# Minibinder design against a DUF3077 domain-containing protein

The target was a DUF3077 domain-containing protein from the Pseudomonas syringae group.

Target sequence: MTPPSDLAGNQRFSNVPGAIDLMPPQQRDTFSVLLADIGKATALDQLCEQRGKAIVFAIGLLSCQAIDDDQLVYMKRQAQNAFQQRFHAVQPLED

Starting binder sequence: SIAAEDAAYREGITLGVRLANPAGRPPTSEFLRELRRTLKGFPPDQQRRIMAIAREVRAEVEAE

All structures and effects on binding described here were predicted by computation, not measured.

Mutant 1. The starting binder received the swaps A4G and A59E, and the modelled interface improved. Position 4, in the binder's first helix, only grazed target E49 before and after, while position 59, in its third helix, made no lasting contact. Nearby, binder S1 gained a backbone hydrogen bond to target E49, and binder E5 moved away from that like charge. Binder A8 shifted from target K53 to E49, and binder Y9 reached target V56. A resettling of the first helix may explain the gain, but neither swap was tested alone. This mutant became the template, the best design so far and the base for further swaps.

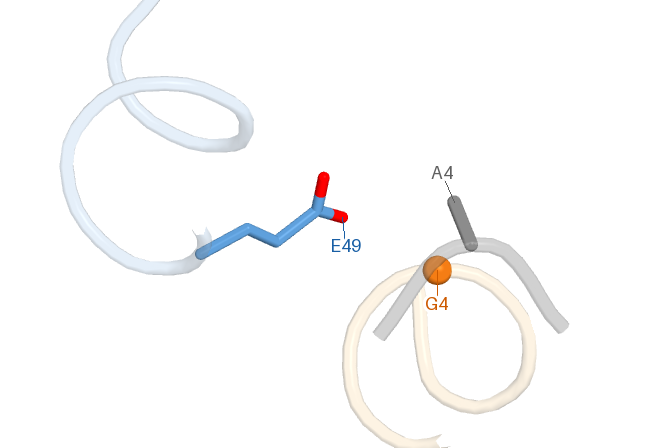
The A4G swap near target E49, with the old side chain in gray, the new one in orange and the target in blue. Dashes in these pictures mark polar contacts in a single prediction; some don't hold up in repeat predictions, and the text doesn't count them.

Mutant 2. With G4A, L15A and L19D, the design was expected to be a far weaker binder. In the template's first helix, L15 lay against target F57, and L19 against target Q26, Q27, T30 and F57. The mutant could not be placed reliably on the target, so its contacts were unknown. Shortening one leucine and replacing the other with a charged residue plausibly stripped the hydrophobic cover from F57. The template was kept.

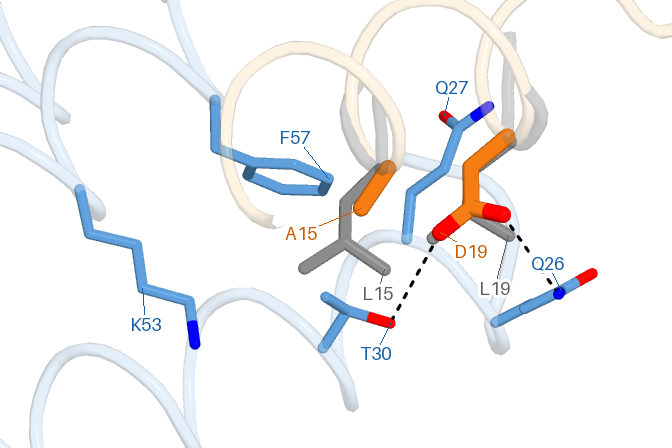
The L19D and L15A swaps with target Q26, Q27, T30, K53 and F57.

Mutant 3. The pair E11D and L19M was expected to reduce affinity. Binder E11, in the first helix, had rested against target K53 and formed a salt bridge with it, whereas the shorter aspartate hardly reached the lysine. Binder M19 kept the leucine's packing partners but lost the backbone hydrogen bond to target Q27. Binder E5 also returned to the like charge of target E49. Either swap could have been responsible, and neither was carried forward.

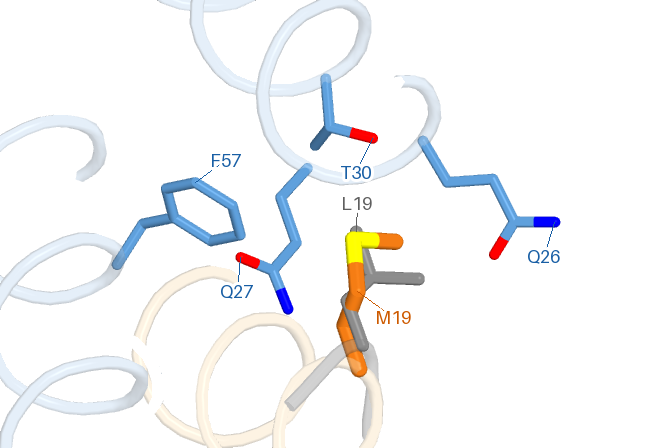
The L19M swap among target Q26, Q27, T30 and F57.

Mutant 4. When A8I was made alone, the modelled interface deteriorated. The alanine, in the first helix, had touched target E49, and the isoleucine touched K53 as well. However, binder S1 lost its hydrogen bond to target E49, binder Y9 left target V56, and binder E5 moved close to the negative charge of E49. The branched side chain probably nudged the helix out of position, costing more than its extra packing offered. The swap was dropped.

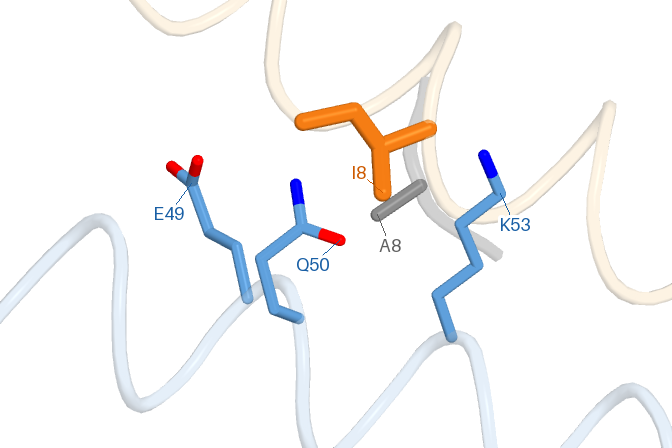
The A8I swap beside target E49, Q50 and K53.

Mutant 5. Combining S1E, E5R and R37I gave what was expected to be a weaker binder. R5 packed against target E49, which E5 had only brushed. At the binder's N-terminus, though, E1 lost the backbone hydrogen bond to E49 and sat near another negative charge, target D45. In the second helix, I37 gave up the salt bridge that R37 had made with target D69. These electrostatic costs may have outweighed any benefit at position 5, and the template stayed as it was.

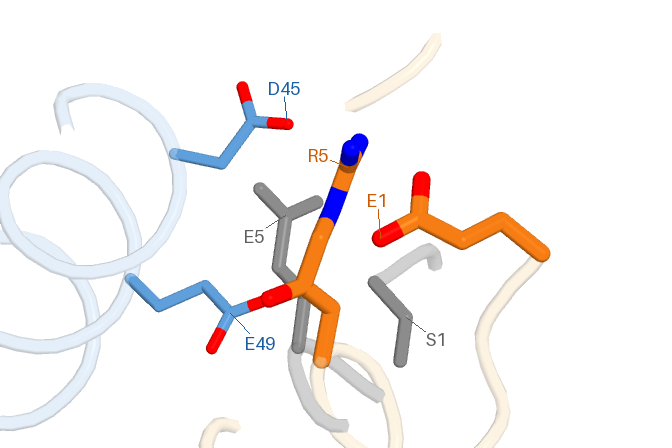
The S1E and E5R swaps near target D45 and E49, with the old binder laid onto the new pose.

Mutant 6. The single swap E34N was expected to enhance affinity greatly. Binder E34, in the second helix, had packed against target S63. The asparagine kept that contact and added a hydrogen bond to the S63 backbone. An amide can donate a hydrogen bond where a carboxylate cannot, and removing the charge may also have helped, since E34 had been close to target D69 in the starting design. Elsewhere, binder L15 reached target T30, and binder F42 took over from L35 against target I59. This mutant became the template.

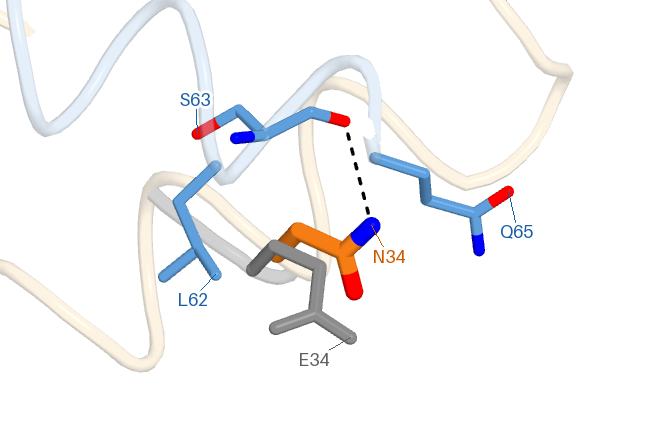
The E34N swap with target L62, S63 and Q65.

Mutant 7. After L15A and R48E, the modelled interface deteriorated sharply. Binder A15 still touched target F57 but no longer reached T30, and binder N34 lost its hydrogen bond to target S63. Position 48, in the third helix, had no stable target contact with either charge. Reduced hydrophobic bulk at position 15 was the more direct explanation and agreed with mutant 2, although an indirect effect of the charge reversal could not be excluded. Both swaps were discarded.

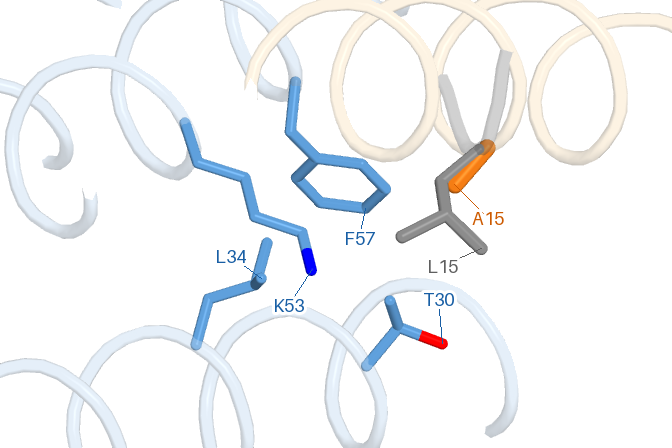
The L15A swap with target T30, L34, K53 and F57.

Mutant 8. The design carrying G4R, L35F and Q46T was expected to be a stronger binder. Where glycine had scarcely met the target, R4 formed salt bridges with the acidic target residues D45 and E49. In the second helix, F35 kept the backbone hydrogen bond to target S63 and added packing against I59 and S63. Position 46, in the third helix, stayed out of the interface. Binder F42 moved to target I55, binder I50 met target V56, and binder T38 gained a backbone hydrogen bond to target K76. The hydrogen bond from binder N34 disappeared, suggesting that it was not essential. Charge pairing and aromatic packing were both plausible contributors, and all three swaps entered the template.

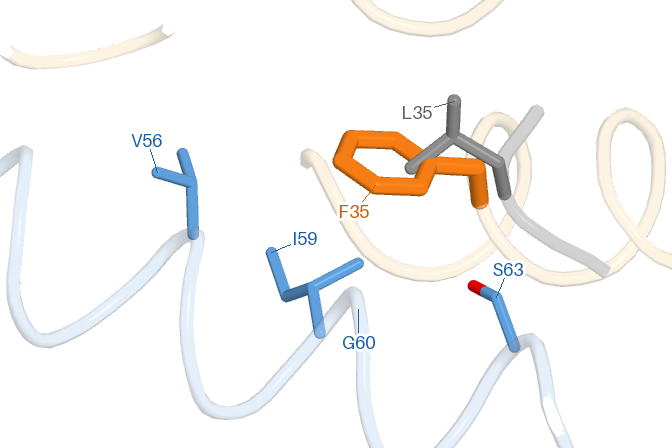
The L35F swap beside target V56, I59, G60 and S63.

Mutant 9. Together, R4Y and L19Y left predicted affinity about the same. Binder Y4 lost the salt bridges to target D45 and E49. Binder Y19 kept its packing against target Q26 and T30 and its backbone hydrogen bond to Q27, but no longer lay against Q27 or F57. New contacts from binder L15 to target T30, and from binder loop residue P26 to target C64 and Q65, may have compensated. The template was retained.

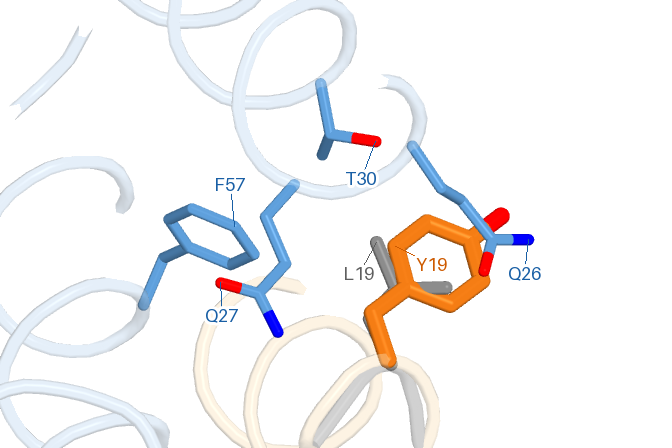
The L19Y swap among target Q26, Q27, T30 and F57.

Mutant 10. With R4P, Y9F and F31Y, the modelled interface was about as good as before. Proline gave up the salt bridges of binder R4, again without a clear net cost. Binder F9, in the first helix, still covered target G52 and V56, and binder Y31, in the second, still covered target S63 and C64. At both positions the ring seemed to matter more than the presence of a hydroxyl. None of these swaps was adopted.

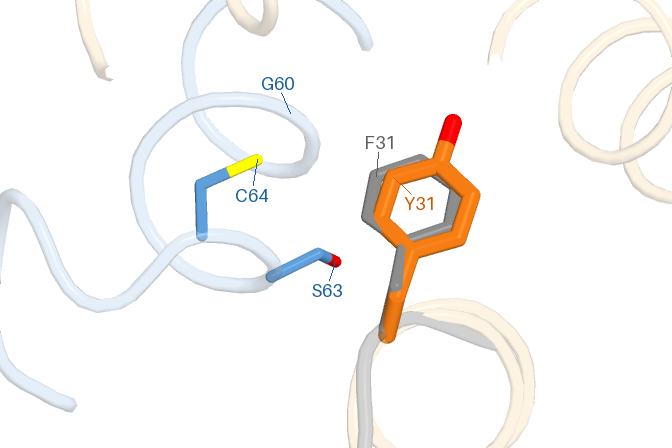
The F31Y swap next to target G60, S63 and C64.

Mutant 11. The swaps E5Q, P27K and F35Y were expected to have little effect on affinity. Binder Q5 settled against target E49, while K27, in the loop, lost the proline's faint contact with target C64. Binder Y35 kept the phenylalanine's contacts, added packing against target V56 and G60, and formed a hydrogen bond with the V56 backbone. The richer contacts did not explain the flat result, though burying a hydroxyl can cost as much as its hydrogen bond returns. The template did not change.

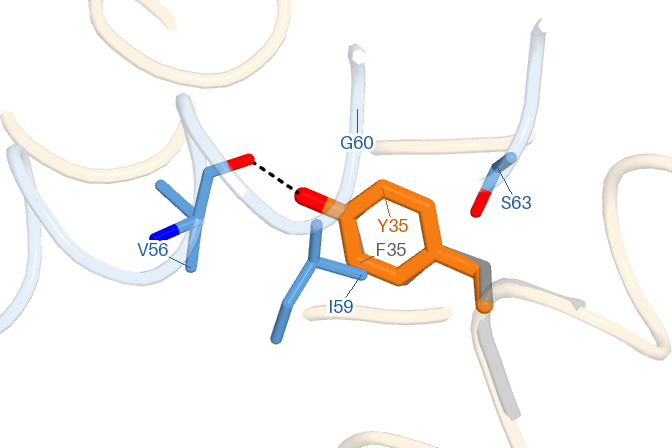
The F35Y swap with target V56, I59, G60 and S63.

Mutant 12. Introducing G16Y and V17Y was expected to reduce affinity severely. In the template's first helix, G16 lightly touched target F57, G60 and L61, and V17 packed against target C64. No dependable binding arrangement emerged for the mutant. The glycine probably let the binder and target helices approach closely, leaving no room for a ring, although Y17 may also have interfered. Neither swap was kept.

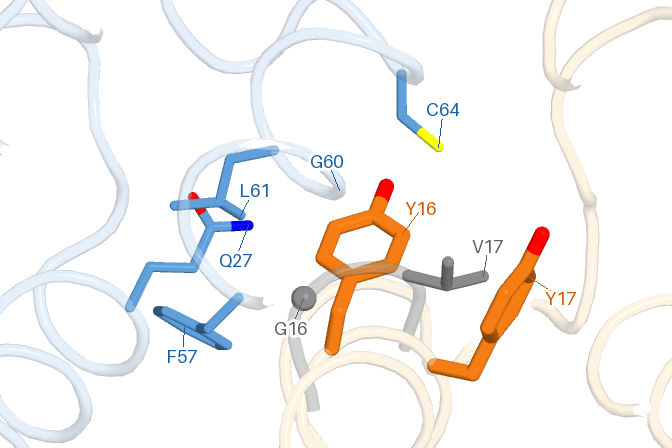
The G16Y and V17Y swaps with target Q27, F57, G60, L61 and C64.

Mutant 13. A much weaker binder was expected from L15V and F35H. Binder V15 still touched target F57, but H35 had no lasting target contact, losing both the packing against target I59 and S63 and the backbone hydrogen bond. Leucine, phenylalanine and tyrosine had all been accommodated here, so histidine may have been too polar for this patch. The shorter side chain at position 15 could have contributed too. The template stood.

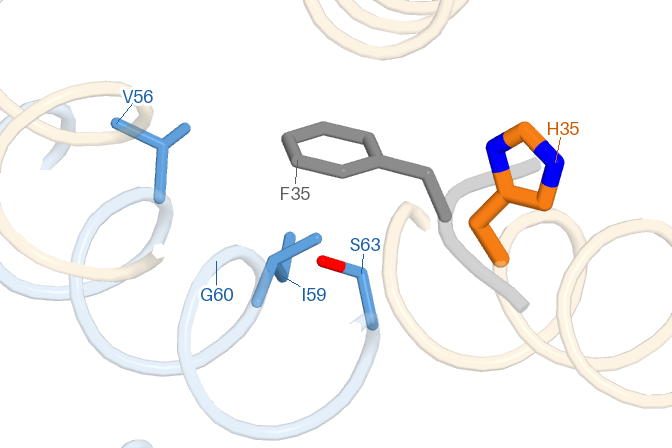
The F35H swap near target V56, I59, G60 and S63.

Mutant 14. On making V17W and T38M, the modelled interface deteriorated markedly. Binder W17 touched target C64, as valine had. In the second helix, M38 kept target I59 and L72 and added L62, but lost the backbone hydrogen bond to K76. Its binder neighbour R37 lost the salt bridge to target D69. The larger side chains may have displaced these polar anchors, but their effects could not be separated. Both swaps were set aside.

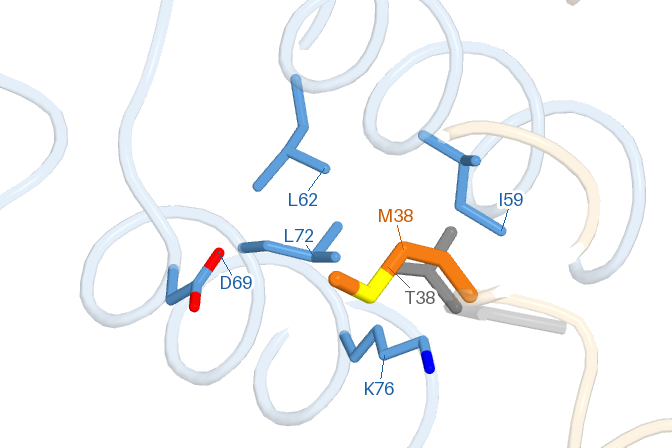
The T38M swap with target I59, L62, D69, L72 and K76.

Mutant 15. The combination of E5R, G16K and A20G was expected to be a far weaker binder. Its position on the target was too uncertain for contacts to be assigned. A20G removed a first-helix methyl group where the template had met target L61 and C64, and G16K put a long, charged side chain opposite target F57, G60 and L61. E5R had not prevented placement in mutant 5, so the other two swaps were the likelier causes, with crowding at position 16 also fitting mutant 12. The template was kept.

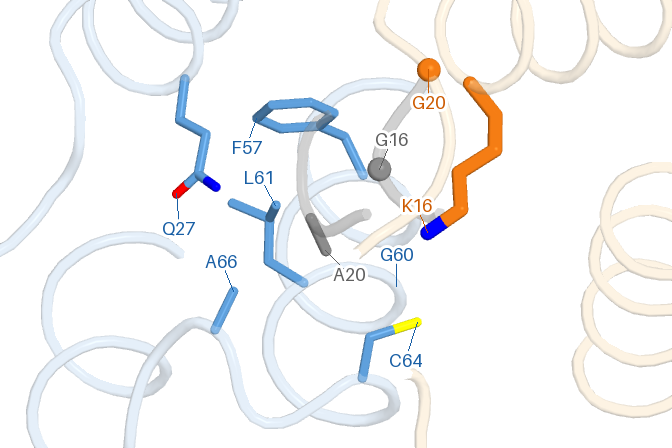
The G16K and A20G swaps with target Q27, F57, G60, L61, C64 and A66, the mutant being laid onto the template's pose.

Mutant 16. V61I alone left predicted affinity essentially unchanged. This position, near the end of the binder's third helix, made no stable contact with the target as either residue. The salt bridge from binder R4 to target D45 disappeared without evident cost. The swap was not carried forward.

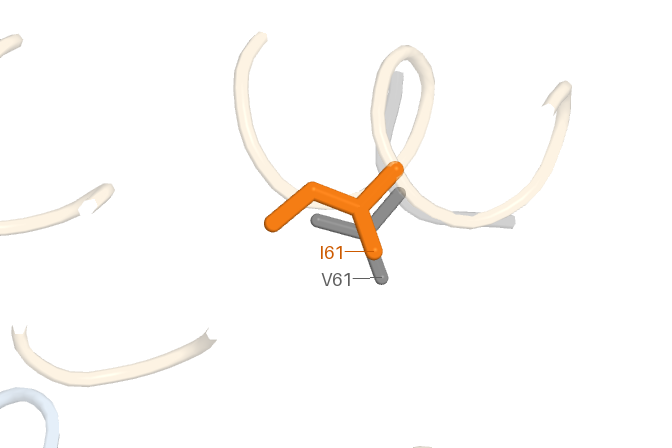
The V61I swap, with no target residue close enough to be drawn.

The best design overall was mutant 8, which differed from the start by A4R, E34N, L35F, Q46T and A59E. Its interface was modelled with confidence, and it was expected to be a far stronger binder than the starting design.

Final binder sequence: SIAREDAAYREGITLGVRLANPAGRPPTSEFLRNFRRTLKGFPPDTQRRIMAIAREVREEVEAE

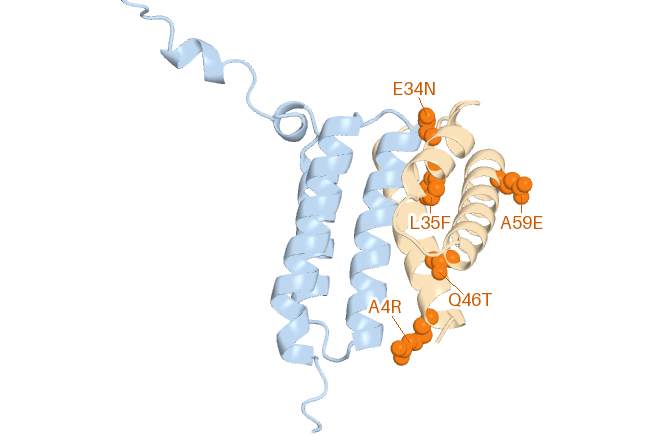
The whole final complex, with the target in pale blue, the binder in pale orange and the side chains that differ from the start as orange spheres.

The predictions favored a binder that covered the largely hydrophobic target surface from G52 to C64, mainly with its first two helices. In the first helix, this meant an aromatic ring at position 9 against target G52 and V56, I13 against target V56, and leucines at 15 and 19 around target F57. It also meant compact residues where the fit appeared tight, namely binder A8, G16, V17 and A20. In the second helix, the predictions favored phenylalanine or tyrosine at 31 and 35, around target I59, S63 and C64. Neutral asparagine in place of glutamate at 34 gave the only large predicted gain traceable to a single swap.

Around this core, the favored design paired binder E11 with target K53, binder R37 with target D69, and binder T38 with target K76. Binder R4 complemented target D45 and E49 but appeared replaceable. The predictions disfavored isoleucine at binder position 8. They also went against added bulk at 16 and 17, shorter side chains at 11, 15 and 20, acidic residues at 1 and 19, histidine at 35, and loss of the polar contacts at 37 and 38, although each of these was seen only alongside other swaps.